User: My starting design is a 63-residue minibinder against a cell wall-associated NlpC family hydrolase from Nocardiopsaceae. How does it sit?

Target: MAAVVTASIAGHEPTDHAETRIGDDAHHGGGHGATAAQWALGHVGKPYVWGGTGPHGFDCSGLVMRAWQHAGTDIPRVTTDQYRIGTPVPLDRLRPGDLLFYDTGGPGGAPAHVTMYVGDGQMVNAPSSGKTIRVEPVESAYYGPLFMGARRP

Starting design: RRELFEKILKEVEKIESLEEFLEYVEKIQKEYGSDPVASDAIHFAIQTKFLPEHLEYLERVLR

A model of the two together, with the target as the first chain:
């Protein structure tokens, strides 16, 4: 984003002179998550690829790692490590970019799958080999019962 | 679903070479297709058994 108009002179404190369109997200961490979600959504339709970190195909943890990298935050490559970072988020306080973790069978209940919340009860998901990245409801019949917790990087 | 995940991990634990692992993955793809449990088990195995030394190679060949 280029320069911003000084908008607050008459009776306000001056704000940033460079314009950030989604407004004040640069002031709050929430803007980073929305950026990550938007990036991940741009890859809907691309194939799931084991080990994939893009740009032509991704596995679940690779997709969310690259999305957050694009948004300016490095998160681990490995799903179980991703589950340990940031802050825990209750389901009723999800924001775009929040990571959702699932117990699909890992030893000791370790998460083996991760998706990203994108707003409106929806998540972007790189689901499995042979499928493509897609948007699905968080309250999925398959994923819902397997949910372990959410993290905000 | 937990049983399938555990079966795959147990079988992968016996695999000692990258070439053997790739053959096993092809077998799993053929047998289970897009089954999300089998897929996550392979994903987990890659991240726990072969990282970080082989990840770029595995990404390239597993497509």
């Amino acid at each position: 984003m280029a320069a911003v108009v000084t908008a607050s002179i008459a009776g306000h404190e001056p704000t940033d002179h460079a314009e950030t369109r989604i407004g004040d997200d640069a002031h709050h961490g929430g803007g980073h998550g929305a950026t990550a979600a938007q990036w991940a959504l741009g890859h809907v339709g691309k194939p799931y690829v084991w080990g994939g970190t893009g740009p032509h195909g991704f596995d679940c943890s690779g997709l969310v790692m690259r999305a957050w990298q694009h948004a300016g935050t490095d998160i681990p490559r490995v799903t179980t490590d991703q589950y340990r970072i940031g802050t825990p988020v209750p389901l009723d306080r999800l924001r775009p970019g929040d990571l959702l973790f699932y117990d699909t069978g890992g030893p000791g209940g370790a998460p083996a799958h991760v998706t990203m919340y994108v707003g409106d009860g929806q998540m972007v998901n790189a689901p499995s080999s042979g499928k493509t990245i897609r948007v699905e409801p968080v309250e999925s019949a398959y994923y819902g019962p397997l949910f372990m917790g959410a993290r905000r990087p | 679903r937990r049983e399938l995940f555990e079966k795959i991990l147990k079988e992968v634990e016996k695999i000692e070479s990258l070439e053997e692992f790739l053959e096993y993955v092809e077998k799993i793809q053929k047998e289970y297709g897009s089954d999300p449990v089998a897929s996550d088990a392979i994903h987990f195995a890659i991240q726990t058994k072969f990282l970080p030394e082989h990840l770029e190679y595995l990404e390239r060949v597993l497509r």

Expert: The binder's third helix supplies most contacts, including hydrogen bonds from Ser39, Asp40, His43 and Gln47. Helices 2 and 3 pack around target Trp50, while helix 1 meets the target loop from Thr104 to Pro107. These structures and all the binding changes are computed, not measured.

User: Binder loop residue Ser34 touches target Gly130 and Lys131, and its backbone hydrogen-bonds to Ser128. Is Ser34→Asp expected to increase affinity?

Expert: No; a decrease is expected. Aspartate keeps the same contacts, so they don't explain the loss. The start remains our working design.

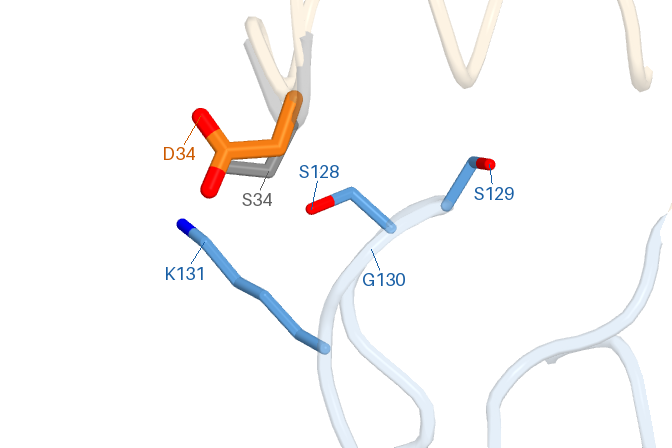
Ser34→Asp beside target Ser128, Gly130 and Lys131, with the old side chain gray, the new one orange and target residues blue. In every panel, a dashed line is a polar contact in that particular model; only those that persist from model to model count as bonds in the text.

User: Phe5, in binder helix 1, rests against target Thr104, Gly105, Gly106 and Ala112. Does Phe5→Leu help or hurt?

Expert: It is predicted to hurt greatly, and no reliable bound structure emerges. A broad, flat ring probably covers this glycine-rich loop better than the smaller, branched leucine.

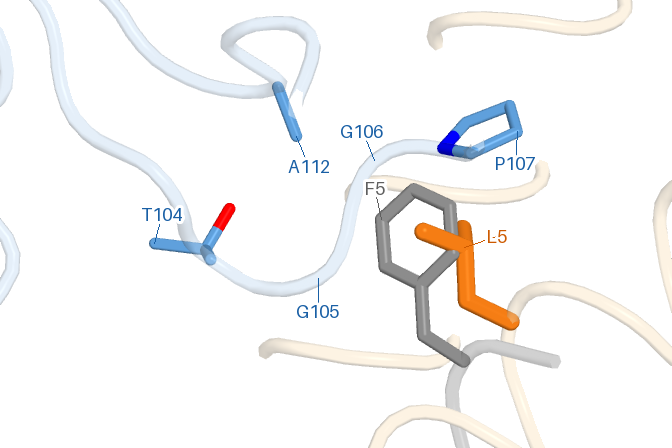
Phe5→Leu with target Thr104 through Pro107 and Ala112.

User: Binder Leu9 in helix 1 touches target Pro107; Pro36 and Ile46 in helix 3 touch target Tyr142 and Trp50, respectively. What is your best estimate for Leu9→Glu + Pro36→His + Ile46→Leu?

Expert: It weakens binding sharply, by this estimate. His36 keeps the target Tyr142 contact and hydrogen-bonds to Lys131, but Glu9 and Leu46 only graze the target, and binder Arg2 loses its hydrogen bond to target Gly106. Lost nonpolar packing may outweigh the new bond, though no mutation is isolated.

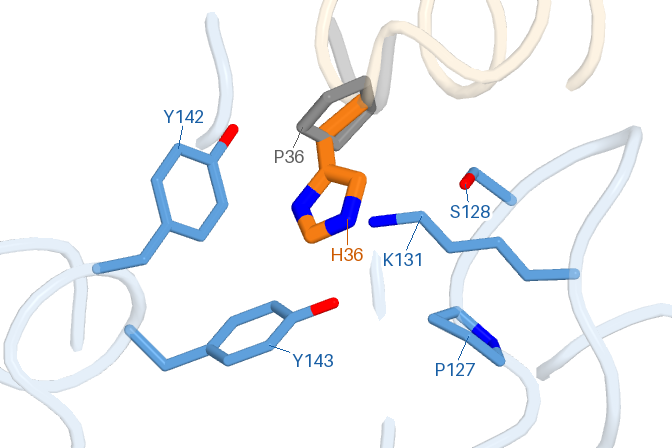
Pro36→His near target Lys131 and Tyr142.

User: Gln29, in binder helix 2, lies against target Trp50 and hydrogen-bonds to Ser129. Does Gln29→Glu strengthen the hold?

Expert: No, predicted binding gets much weaker. Glutamate still meets Trp50 but loses the Ser129 bond, and binder Gln47 and Leu55 lose contact with target Arg77. The site may need the amide's hydrogen-bond donor, which glutamate lacks.

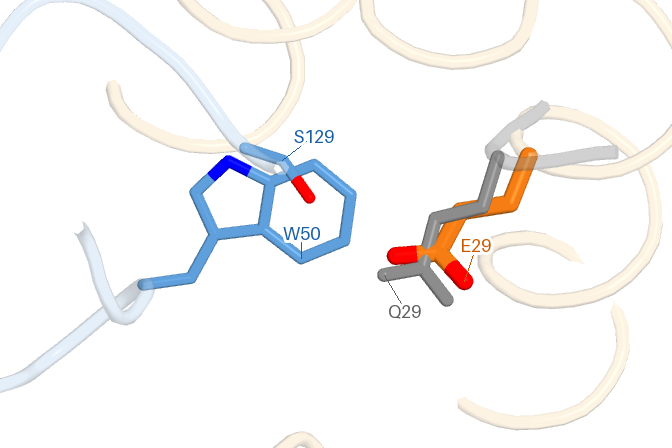
Gln29→Glu beside target Trp50 and Ser129.

User: Binder loop residue Arg2 forms a salt bridge with target Asp103 and contacts Gly105 and Gly106. In helix 3, Ser39 hydrogen-bonds to target Trp50 and Ser129, and Ile46 touches that tryptophan. Is Arg2→His + Ser39→Ala + Ile46→Ala a poorer binder than the working design?

Expert: Yes, far poorer in the prediction, with no dependable placement. Removing a positive charge, a hydroxyl and nonpolar bulk could each contribute.

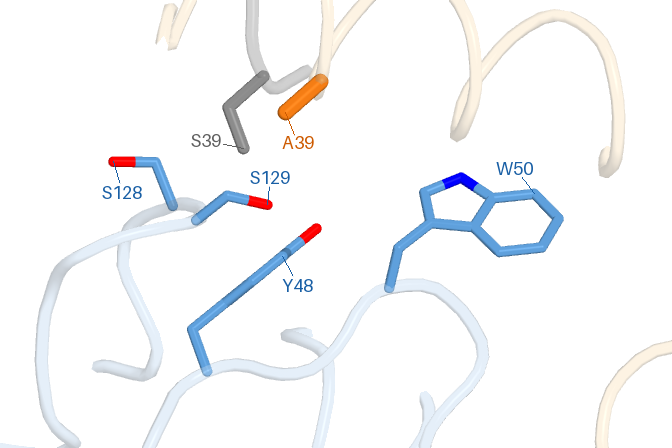
Ser39→Ala among target Trp50, Ser128 and Ser129.

User: Binder Phe5 covers the target's Gly105 loop. In helix 3, His43 hydrogen-bonds to target Asp59 and Thr79, and binder Glu59 to target Thr53. Is Phe5→Trp + His43→Glu + Glu59→Tyr expected to increase affinity?

Expert: No; a large decrease is expected, and the bound arrangement is uncertain. Glu43 may repel target Asp59, although either bulky new ring could also interfere.

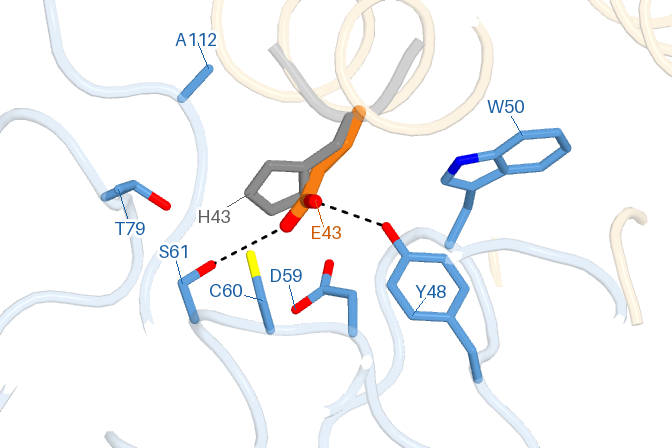
His43→Glu near target Asp59, Cys60 and Thr79.

User: Glu56, in binder helix 3, has no consistent target contact. Does Glu56→Lys help or hurt?

Expert: It helps predicted binding and joins the working design. Lysine finds no lasting partner either, so contacts don't explain the gain. Reversing the charge might improve longer-range electrostatics.

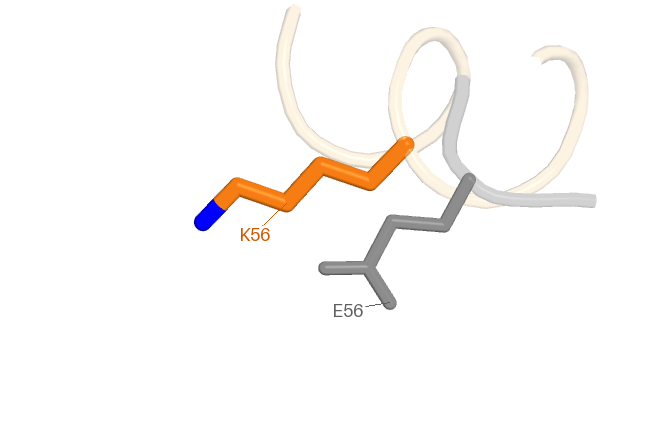
Glu56→Lys, with no target residue close enough to draw.

User: Asp40, in binder helix 3, hydrogen-bonds to target Thr104 and His113 and touches Ala112. Would you estimate that Asp40→Phe strengthens, weakens or preserves binding?

Expert: It weakens binding greatly, by this estimate, leaving no trustworthy pose. Phenylalanine cannot make those hydrogen bonds and is probably too large for this polar site.

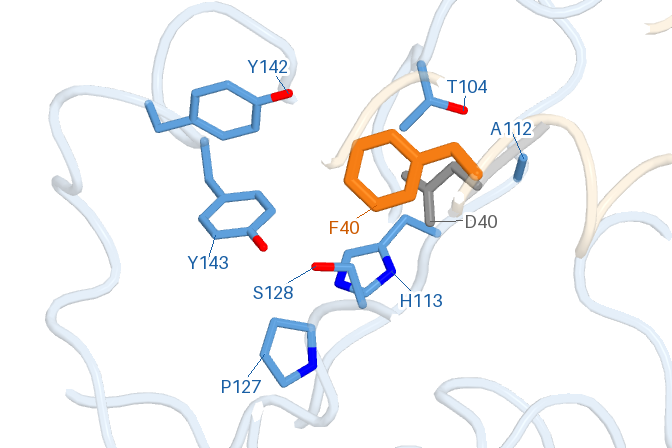
Asp40→Phe among target Thr104, Ala112 and His113.

User: Binder Pro36, early in helix 3, leans on target Tyr142. Does Pro36→Ala strengthen the hold?

Expert: No, modelled binding gets much weaker. Alanine still touches Tyr142, but binder Gln47 loses its bond to target Arg77, and binder Leu62 leaves target Trp50. Proline's rigid ring may help set the helix's position.

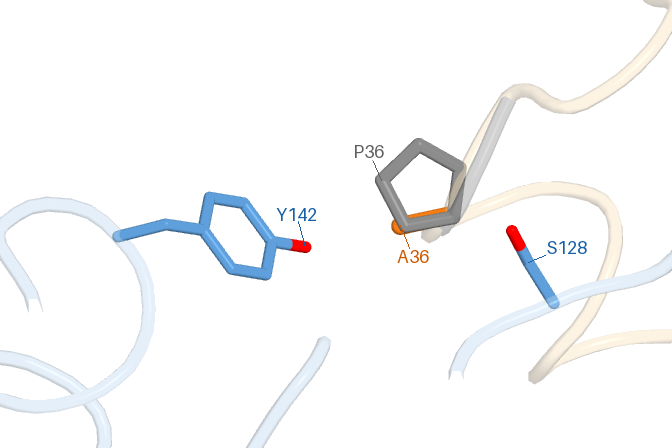
Pro36→Ala beside target Ser128 and Tyr142.

User: Phe44, in binder helix 3, contacts target Pro107, Ala110 and Ala112. Is the Phe44→Tyr mutant a poorer binder than the working design?

Expert: No, it is predicted to be about equivalent. Tyrosine keeps Pro107 and Ala112 but loses Ala110, while binder Arg1 gains contact with target Thr104. The shared ring probably does most of the work. The working design keeps Phe44.

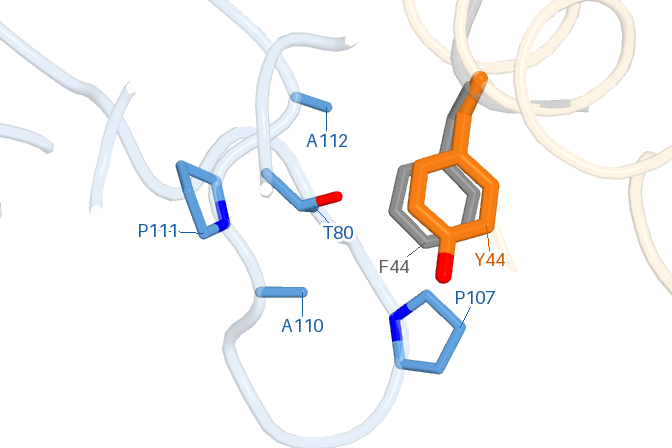
Phe44→Tyr with target Pro107, Ala110 and Ala112.

User: Binder Phe5 covers the target's Gly105 loop, binder Ser39 bonds to target Trp50 and Ser129, and binder Glu59 meets target Gly51 through Thr53. Is Phe5→Gly + Ser39→His + Glu59→His expected to increase affinity?

Expert: No; a steep decrease is expected, with no convincing complex. Glycine removes the ring and may loosen helix 1, while histidine may crowd serine's site. The separate effects are unknown.

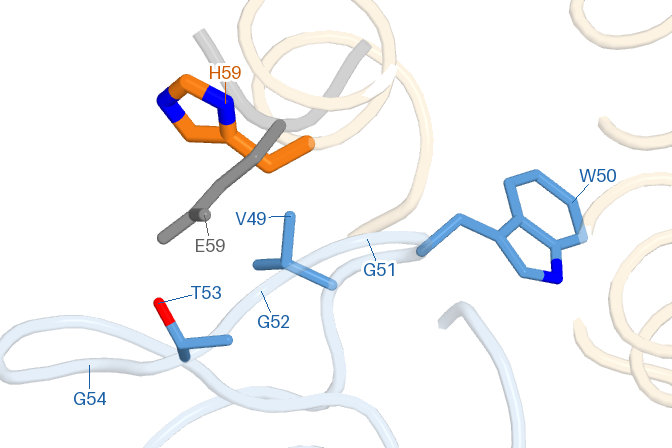
Glu59→His near target Gly51, Gly52 and Thr53, with the mutant overlaid on the earlier design's pose.

User: At the binder's ends, Arg1 touches target Leu146 and Arg63 brushes target Val49 and His56. Ile42, in helix 3, rests on target Trp50. Does Arg1→Gly + Ile42→Thr + Arg63→Gln help or hurt?

Expert: It hurts badly in the prediction, and the new contacts cannot be placed reliably. Smaller, more polar threonine may cover Trp50 poorly, but the terminal mutations could matter too.

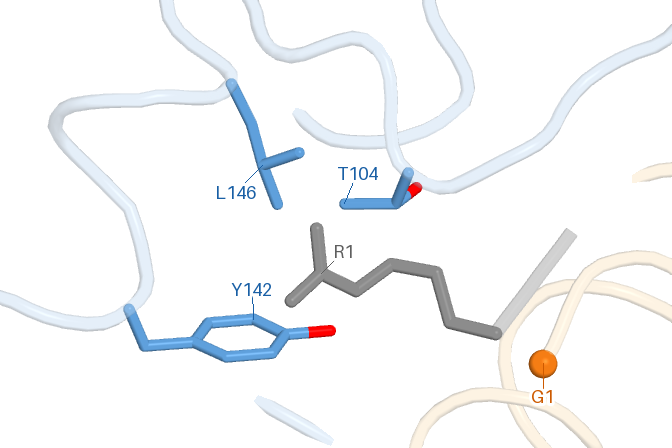
Arg1→Gly near target Thr104, Tyr142 and Leu146.

User: Binder His43 hydrogen-bonds to target Asp59 and Thr79 and lies against Cys60. What is your best estimate for His43→Phe alone?

Expert: Binding weakens greatly, by this estimate, and the pose is unresolved. Phenylalanine offers a ring without histidine's nitrogens, suggesting that this site needs hydrogen bonding as well as shape.

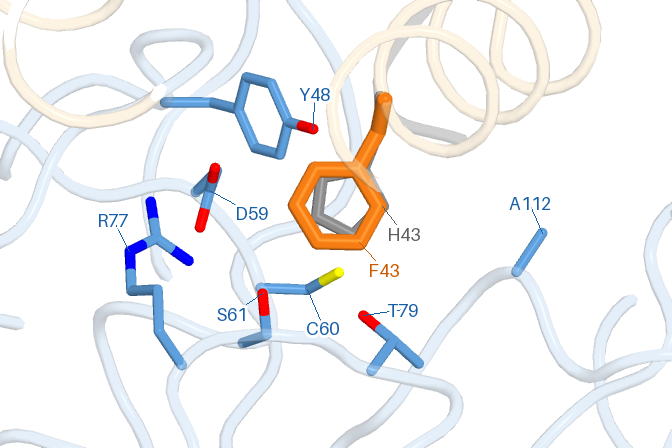
His43→Phe near target Asp59, Cys60 and Thr79, with the mutant overlaid on the earlier design's pose.

User: Gln47, in binder helix 3, hydrogen-bonds to target Ser61, Thr79 and the Arg77 backbone. Does Gln47→Trp strengthen the hold?

Expert: No, computed binding gets far weaker. Tryptophan lies against target Arg77 and Val78 but makes none of those bonds. Binder His43 gains a bond to target Ser61, while binder Arg2 stops touching target Gly105. Bulk apparently cannot replace the amide's network.

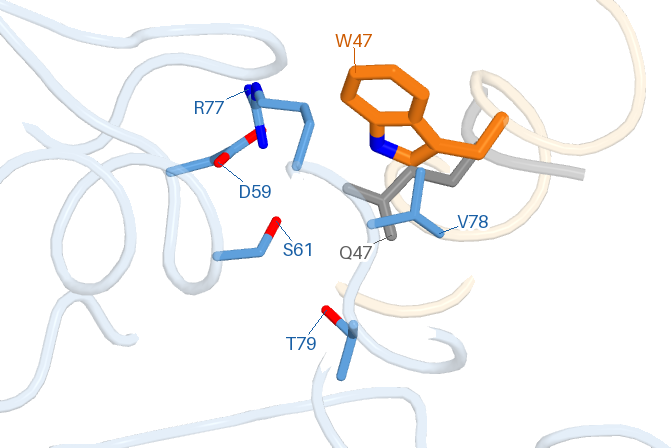
Gln47→Trp among target Ser61, Arg77, Val78 and Thr79.

User: His54, in binder helix 3, has no regular partner on the target. Is the His54→Tyr mutant a poorer binder than the working design?

Expert: No, it is predicted to bind better, so Tyr54 is carried forward with Lys56. Tyrosine settles against target Trp50 and Gly51, and binder Leu58 also reaches Gly51. This added packing probably outweighs binder Phe44 leaving target Ala112 and binder Glu59 leaving target Gly51 and Gly52.

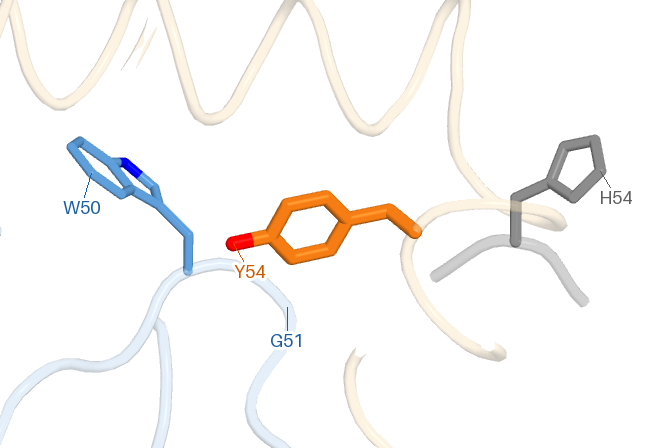
His54→Tyr beside target Trp50 and Gly51, with the earlier binder overlaid on the mutant's pose.

User: Binder Glu23 in helix 2 and Pro52 in helix 3 make no persistent target contact, and binder Leu55 now only skims target Gly51. Is Glu23→Lys + Pro52→Asp + Leu55→Glu expected to increase affinity?

Expert: Yes, an increase is expected, and all three enter the working design. Glu55 forms a salt bridge with target Arg77, while Lys23 and Asp52 lack stable target contacts. The charge pair is a plausible cause, though removing a proline could also steady helix 3; neither effect is isolated.

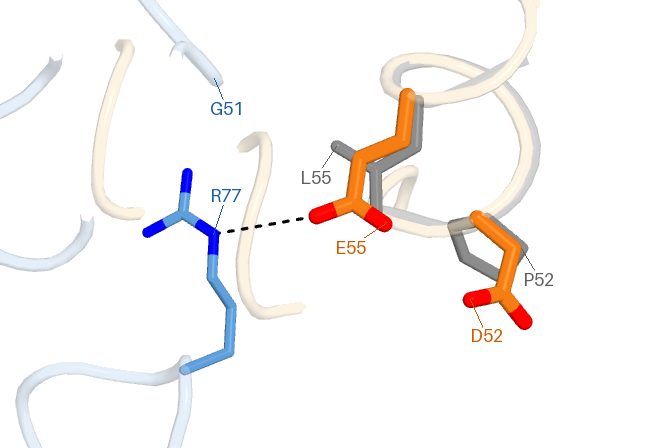
Leu55→Glu + Pro52→Asp with target Gly51 and Arg77.

User: Which design comes out best overall?

Expert: The one carrying Glu23→Lys + Pro52→Asp + His54→Tyr + Leu55→Glu + Glu56→Lys. It is predicted to bind far better than the start, with a confidently modelled interface.

Final design: RRELFEKILKEVEKIESLEEFLKYVEKIQKEYGSDPVASDAIHFAIQTKFLDEYEKYLERVLR

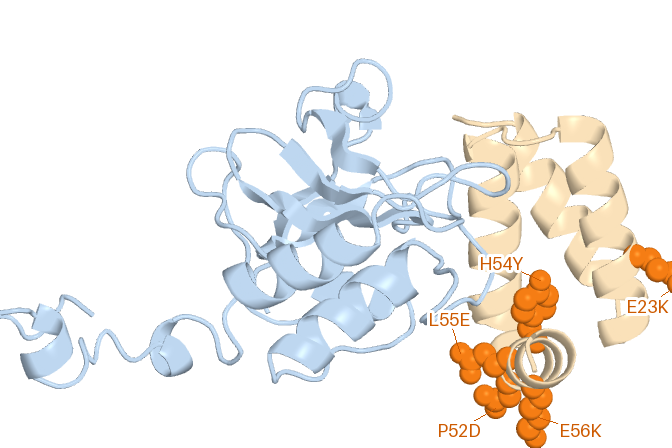
The whole final complex, with the target pale blue, the binder pale orange and side chains that differ from the start as orange spheres.

User: What does this target want from a binder?

Expert: The predictions favor a polar center flanked by nonpolar packing. In the center, binder Asp40 bonds to target Thr104 and His113, binder His43 to target Asp59 and Thr79, and binder Gln47 to target Ser61, Arg77 and Thr79.

Around target Trp50, they favor the binder's neutral amide Gln29 and aromatic Tyr54. Small, polar Ser39 and aliphatic Val25, Ile42 and Ile46 complete that cover, though none is mutated alone. Along the target's Thr104 to Pro107 loop, they favor rings: phenylalanine at binder position 5, and phenylalanine or tyrosine at 44. Binder Ser34 and Pro36 fare better than the replacements tried, Lys56 helps without steady contact, and an acid at 55 probably suits target Arg77.

The predictions argue against trading the central hydrogen bonds for bulky hydrophobic rings, shrinking binder Phe5, or placing acids at binder positions 29 and 34. They favor preserving that core and building on the later part of helix 3, at positions that make little contact with the target.